Exploring a nanobody interface with haloacid dehalogenase

The target, a haloacid dehalogenase: MDDTLCDYQKAKRNAISKVNHILREHGIDVDQFWKTYRVVEPVLWRQFLDKKIIKKEYRVRRYADPLRSLYEFPEELADELNRVYMKNANCAIELFEDVIPLLKILKEKQIIPVIFTSGPSDGQRDKLKALSLEELVEHIYISEEIGVSKPSVDAFEFVLKKLDAHPEEVLMVGDSLEDDIKGAEQAQIRAVLIDRDHKYQEYAGEKIDTLLDLLPLL

The starting binder, a nanobody of 121 residues: QVQLQESGGGLVQAGGSLRLSCAASGTIDNILSMGWYRQAPGKEREFVAAINLLGSIKYADSVKGRFTISRDNAKNTVYLQMNSLKPEDTAVYYCAVRIFDASAGRGVDYWGQGTQVTVSS

Computed backbone of the complex, before any changes:
């Protein structure tokens, strides 16, 4: 969903700007905070997806752990930072302009659209509501709701079973080489990388720049 | 701007039928959803029925089997066929339309002025 259907990078930059404002108000070195955050957050995110930590722990620690050497009350400020980030990243998000045209064409071709996304249920549901996708797409699978996450083969097999579909009847499109593409291929599902920012120039597999580039492949 | 024109309300005996319509006009890109809400005196506005861009339909449990929603895409018009009406269906019925705003990257809601439906026993 993120960076495939919606401009998450723009929403993320806007949310980070508001987080930085709060950090500066408390006298916190913004550059040092984010340096530590970039080391800590990917580990915590994977642990959350693998159900090794709960959602509350992930959300608190991604901000609190970078704050521990920088601020006297890291957990309290971390809770505020998390609320500000989620509000701005999830509720002010925008669809890419190729999404609605694709959905109309999928309907015409009798192809079932499916949303398969990672993350906390409340955050993902907030995005889906803000983008009006919850109204438009019947089949929505969120890692916290289904109990398994990409790139695990179990996550893809869960979705196939729910759809009553064989792997050869399904096409996976995503922007993450590890979670979307490699995950789908391990489940014998054809995968297409969407590379809106052109950061995978050397990728040799199926790659597109916009969702409408799927049309020749359908 | 978008304008909504509702019609078809009125007074009907219990067990009777009414058909509501709502036509959307103006600068319209993609209509994501068209539907109906209702508000009885002293109650909160409640969902009745909707049909989305892709033809999927939802009904409130209280109206399933009695009400049928349909859409004419060429006219940007939504209809609500209300059969087997009950006194409890008495309310002001509001057309609700969600239209994609490309500059905002999301849907924007528009509401009709409302039409009165009165079901006498």

The site combined three features of the target. A loop from C91 to L95 offered backbone atoms for hydrogen bonds, a helix presented hydrophobic I100 and L103 beside K104 and K107, and the stretch from A130 to E138 placed L136 among several glutamates. Numbering is sequential along each chain and follows no antibody scheme.

All three binding loops of the nanobody took part. CDR1 lay against the target's I100, CDR2 reached from L103 to L136, and CDR3 ran along the C91 to L95 loop. Structures and binding changes alike were computed, not measured in the lab. Each mutant was made from the best design so far and compared with it.

1. R106F replaced a CDR3 arginine that hydrogen-bonded to the backbone of the target's C91, A92 and I93 and rested against A92. The predicted interface was far worse than that of the starting design, which was kept. The mutant could not be placed reliably on the target, probably because a phenylalanine side chain has no hydrogen bonds to donate.

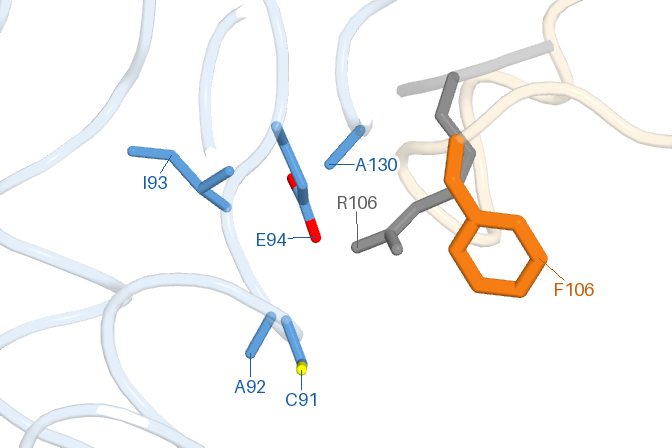
R106F beside the target's C91, A92 and I93, with the old side chain in gray, the new one in orange and target residues in blue. Here and below, any dashes link polar atoms that lie close in one sampled model; the text follows the consensus of the predictions, so the two can differ.

2. N30T changed a CDR1 asparagine that touched the target's I100 and hydrogen-bonded to K104. Binding was expected to be about on par with the starting design's, and N30 stayed. Threonine kept the I100 contact but lost the hydrogen bond, suggesting that this bond to a flexible lysine was worth little.

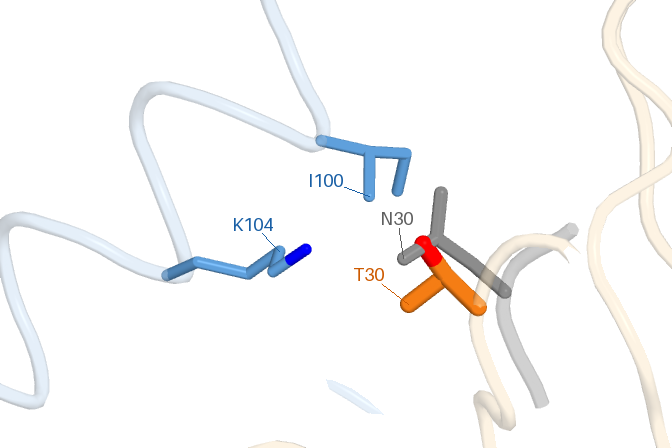
N30T with the target's I100 and K104.

3. L53W, L54F and R98K came together. In CDR2, L53 had touched the target's K104, while L54 lay against L103, K107 and L136 and bonded to K107 through its backbone. In CDR3, R98 had formed a salt bridge with the target's E135. With these substitutions, recognition was predicted to improve, and all three were carried forward. W53 took over much of the old role of L54, contacting the target's L103, K104 and L136 and making backbone hydrogen bonds to K107 and E135. F54 settled along target residues E135 to E138, K98 only grazed S132, and the binder's N52 lost its hydrogen bond to E135. The larger rings plausibly covered more surface, though no single substitution could be credited from this mutant.

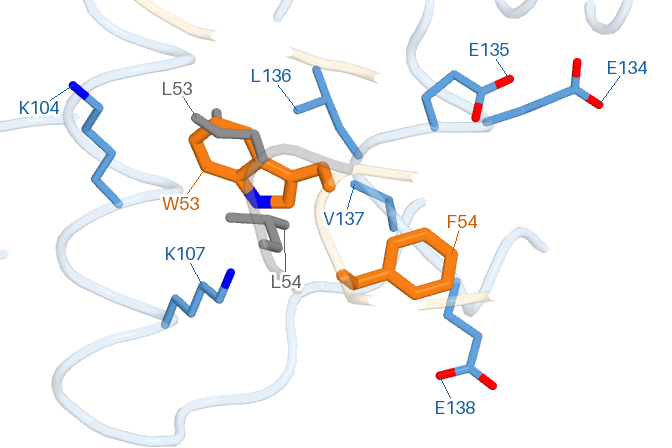
L53W and L54F among the target's K104, K107 and E134 to E138.

4. K98Q, F100M and G105Y all altered CDR3. K98 had grazed the target's S132, F100 had rested on L95 and I100, and G105 had shared a backbone hydrogen bond with L95. The modelled association was far weaker than in the best design so far, and the set was dropped. No dependable binding arrangement emerged. Losing the ring or crowding the glycine position might have been responsible, but the effects could not be separated.

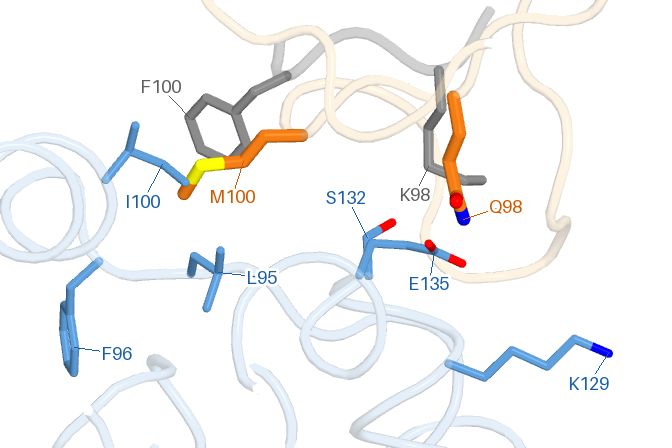
F100M and K98Q, laid onto the earlier design's pose, near the target's L95, I100, S132 and E135.

5. F100N, made alone, exchanged the ring lying on the target's L95 and I100 for a small amide. The computed interface was far worse, so F100 stayed. The mutant's position was uncertain, but asparagine was probably too small and polar to cover these two hydrophobic side chains.

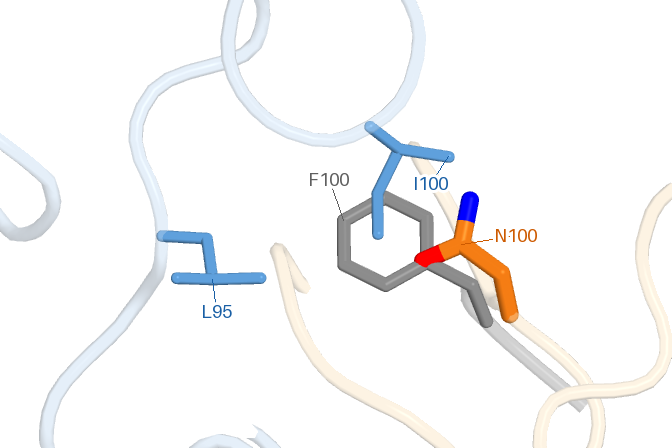
F100N with the target's L95 and I100.

6. L32Y put an aromatic ring in CDR1, where leucine had touched the target's L136. Expected binding was far weaker than that of the best design so far, and leucine was retained. No new contacts could be trusted. A likely explanation was that tyrosine needed more room than this spot allowed.

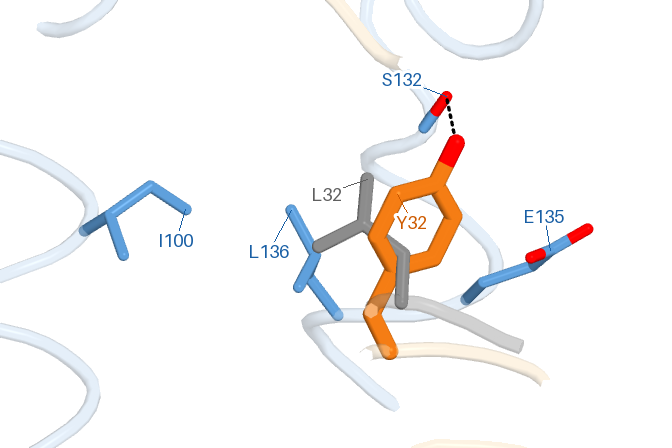
L32Y near the target's I100, S132, E135 and L136.

7. K98R, F100N and R106T changed three CDR3 residues that had, respectively, brushed the target's S132, covered L95 and I100, and hydrogen-bonded to the C91 backbone. Recognition was predicted to deteriorate sharply, and none was kept. The complex had no well-defined arrangement. F100N had been enough for such a loss by itself, so little could be learned about the other two.

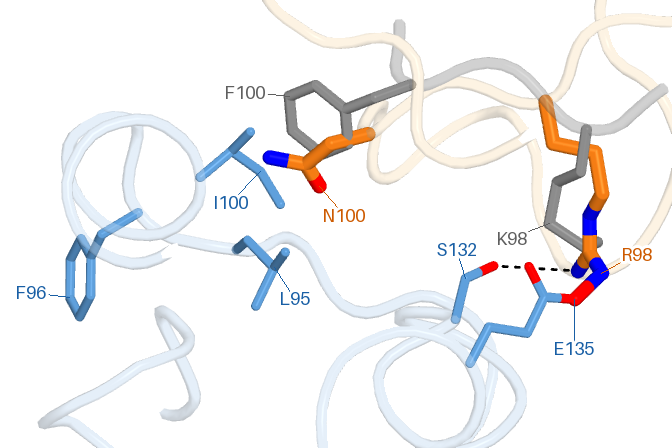
F100N and K98R with the target's L95, I100, S132 and E135.

8. N52F, W53R and K98R were combined. N52 had leaned on the target's E135, W53 had spanned L103, K104 and L136, and K98 had just reached S132. The modelled hold on the target was far weaker, and the mutant was set aside. It gave no reliable contacts. Burying a charged arginine against two leucines would plausibly be costly, although the other substitutions may have contributed.

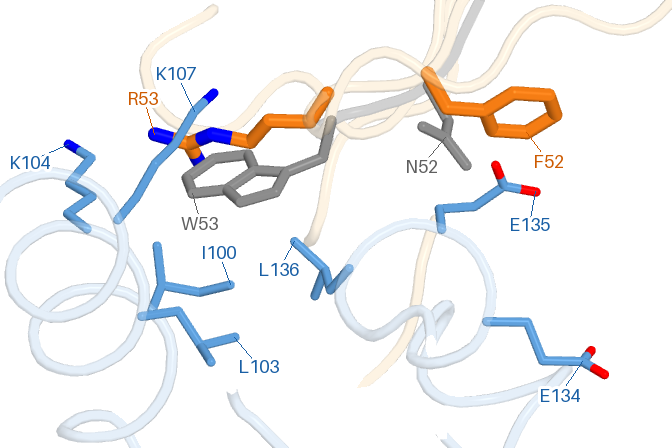
W53R and N52F, overlaid on the earlier design's pose, with the target's L103, K104, E135 and L136.

9. R106M replaced the arginine bonded to the target's C91 backbone with another long, flexible side chain. The predicted interface was far worse than that of the best design so far, and R106 remained. As with phenylalanine, no convincing placement was found. Together, the two mutants suggested that this position depended on arginine's charged, hydrogen-bonding tip.

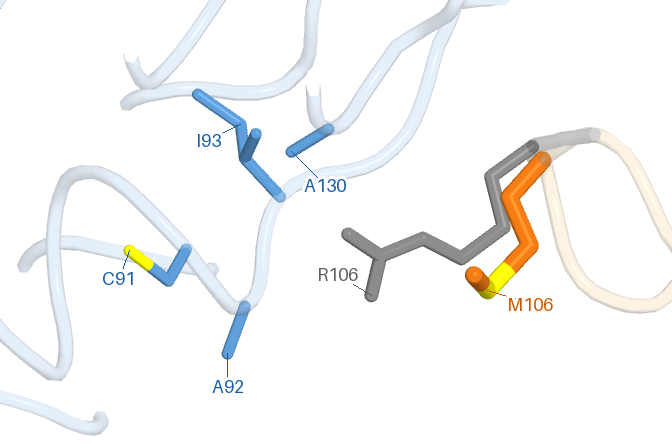
R106M beside the target's C91, A92, I93 and A130.

10. G107S added a small side chain to a CDR3 glycine that had only skimmed the target's S132. Binding was expected to be roughly unchanged, and glycine stayed. The serine hydrogen-bonded to S132, and the binder's R106 gained contact with the target's A130. The new bond may merely have replaced one with water, leaving little net benefit.

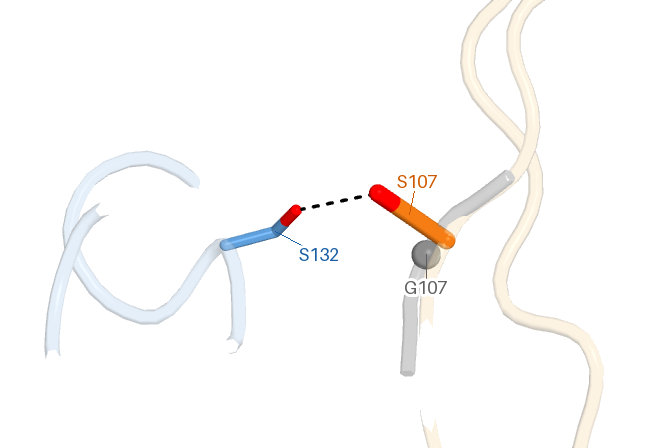
G107S with the target's S132.

11. W53R, K98R and A104L changed the tryptophan lying across the target's L103, K104 and L136, plus two CDR3 residues in faint contact with the target's S132 and E94. Recognition was predicted to fall steeply, and all three were discarded. The binding geometry was unresolved. This mutant shared W53R and K98R with mutant 8, and the loss of tryptophan's broad contact was again a reasonable but unproven cause.

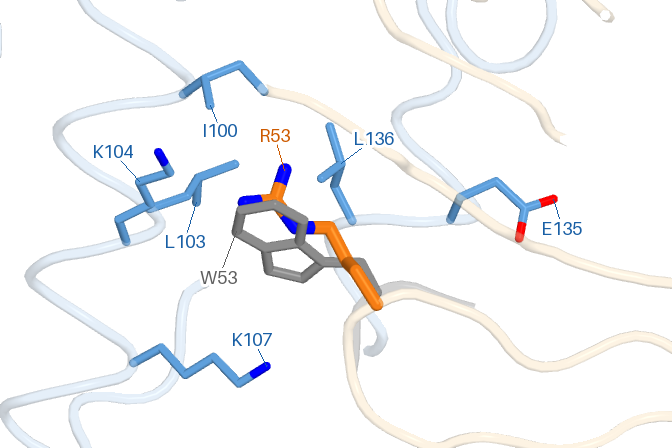
W53R, placed on the earlier design's pose, among the target's L103, K104, K107 and L136.

12. F100H swapped the ring on the target's L95 and I100 for a smaller, more polar one. The modelled association was stronger, and this became the best design so far. Histidine touched the same two residues, so the contacts did not explain the gain. Set beside F100N, the result suggested that some polarity was acceptable as long as a flat ring remained.

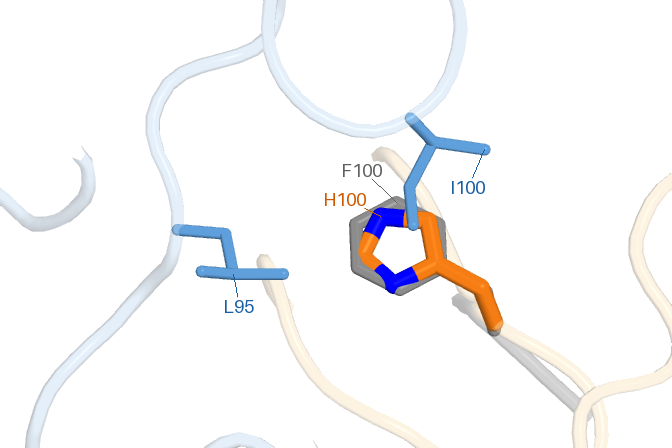
F100H against the target's L95 and I100.

13. L32W introduced the largest side chain where leucine had met the target's L136. The computed interface was far worse, and the substitution was rejected. Like the tyrosine mutant, this one had no trustworthy placement, strengthening the inference that space at binder position 32 was limited.

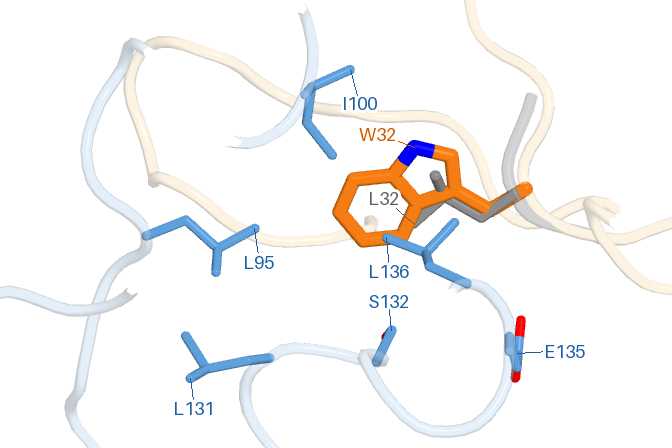
L32W amid the target's L95, I100, L131, S132, E135 and L136.

14. W53F reduced the size of the ring that contacted the target's L103, K104 and L136. Binding was expected to be weaker than that of the best design so far, so W53 stayed. Phenylalanine kept those partners and both backbone hydrogen bonds, and it also touched the target's K107. No lost contact accounted for the decline, though tryptophan's wider face may have covered the patch more fully.

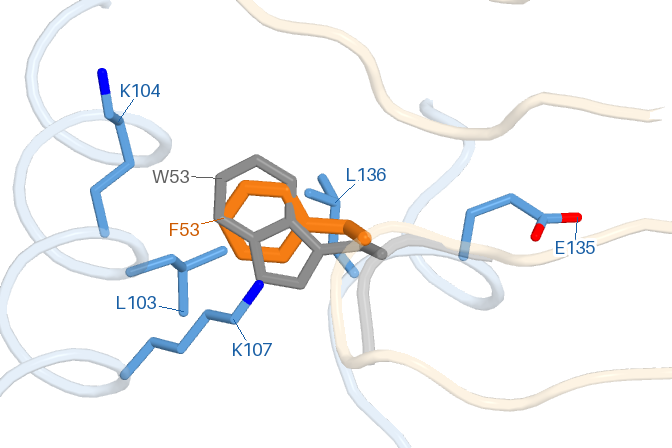
W53F with the target's L103, K104, K107, E135 and L136.

15. N52Y, K98R and A104L enlarged three binder residues. N52 had rested against the target's E135, while K98 and A104 had scarcely reached S132 and E94. Predicted recognition deteriorated greatly, and none was carried forward. Without a credible model of the complex, crowding was only a guess. K98R had recurred in several poorly rated mutants, but never alone, and the starting design had accommodated arginine there.

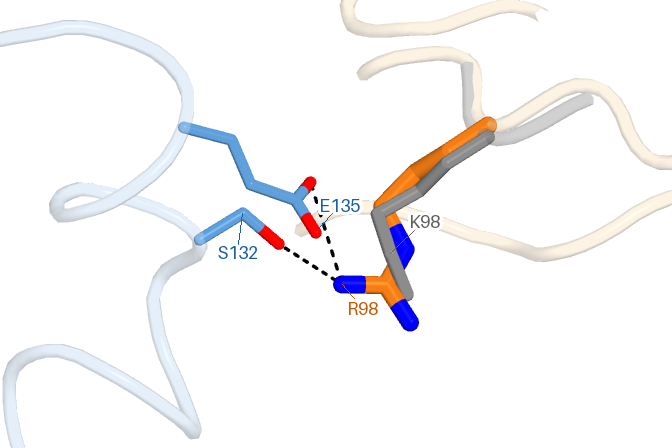
K98R near the target's S132 and E135.

16. L32I changed the shape, but not the size, of the residue touching the target's L136. The modelled hold on the target was stronger, making this the best design so far. Isoleucine reached S132 and E135 as well as L136. The binder's S33 also gained a hydrogen bond to E135, while its K98 bonded to S132 and pressed against E135. Branching closer to the backbone apparently helped these neighbours settle against the target.

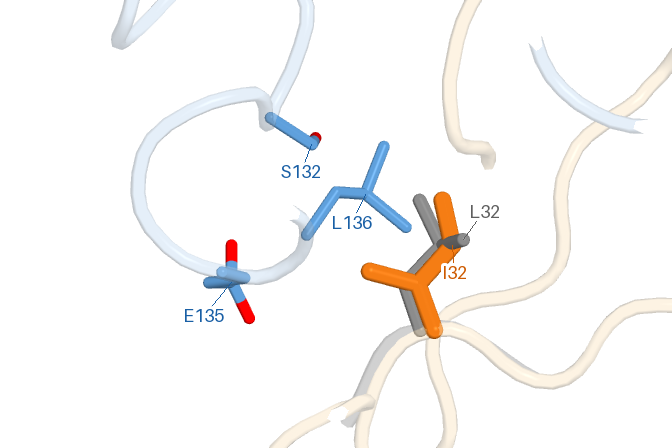
L32I with the target's S132, E135 and L136.

17. H100L put an aliphatic side chain in place of the ring on the target's L95 and I100. The predicted interface was far worse, and histidine was kept. Leucine still touched I100 but lost L95. In CDR1, N30 also parted from the target's I100, and I32 from S132 and E135. Hydrophobicity alone seemed insufficient, and a ring bridging both target residues may have helped to seat the neighbouring loop.

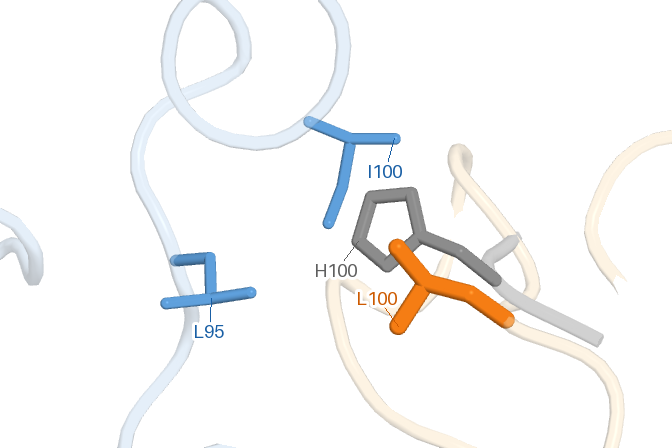
H100L beside the target's L95 and I100.

18. F54L restored the original leucine where phenylalanine had lain along the target's E135 to E138. Expected binding was weaker than that of the best design so far, and F54 stayed. Leucine reached the same residues, but the binder's W53 lost its backbone bond to E135, and its K98 lost both the S132 bond and its packing against E135. The ring therefore seemed to support contacts beyond its own.

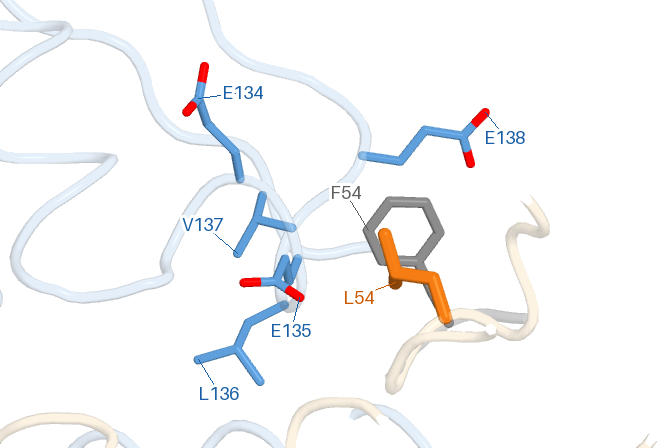
F54L along the target's E134 to E138.

The best design overall was mutant 16, which carried L32I, L53W, L54F, R98K and F100H. It was predicted to bind far better than the starting design, and its interface was modelled with confidence.

Its sequence: QVQLQESGGGLVQAGGSLRLSCAASGTIDNIISMGWYRQAPGKEREFVAAINWFGSIKYADSVKGRFTISRDNAKNTVYLQMNSLKPEDTAVYYCAVKIHDASAGRGVDYWGQGTQVTVSS

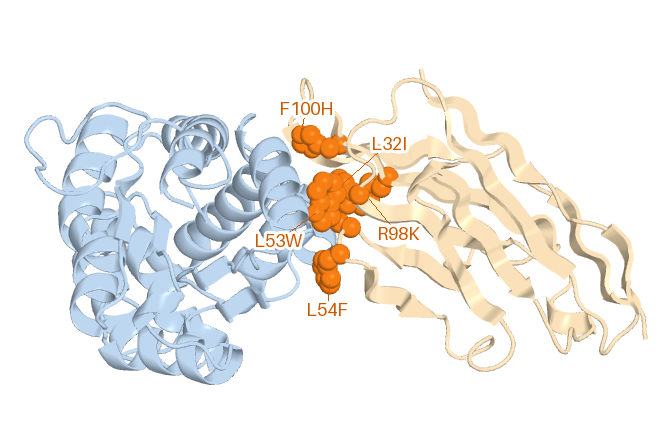
The final complex, with the target in pale blue, the binder in pale orange and the side chains that differ from the start as orange spheres.

For this target, the predictions favored aromatic rings in the binder's CDR2: tryptophan at 53 over the target's L103, K104 and L136, and phenylalanine at 54 along E135 to E138. In CDR1 they favored a compact, branched residue at 32, with isoleucine ahead of leucine. In CDR3 they favored a ring at 100, preferably histidine, across the target's L95 and I100, and arginine at 106 to hydrogen-bond with the backbone of C91 and I93. The binder's S33 and K98 made polar contacts with the target's E135, and G105 paired with the L95 backbone, although none of these three was varied alone.

The predictions disfavored bulky aromatics at binder position 32, asparagine or leucine at 100, nonpolar replacements at 106, and smaller side chains at 53 and 54. Arginine at 53 and aromatics at 52 were suspect, but appeared only in combinations. Losing a hydrogen bond at binder position 30 or adding one at 107 made little predicted difference.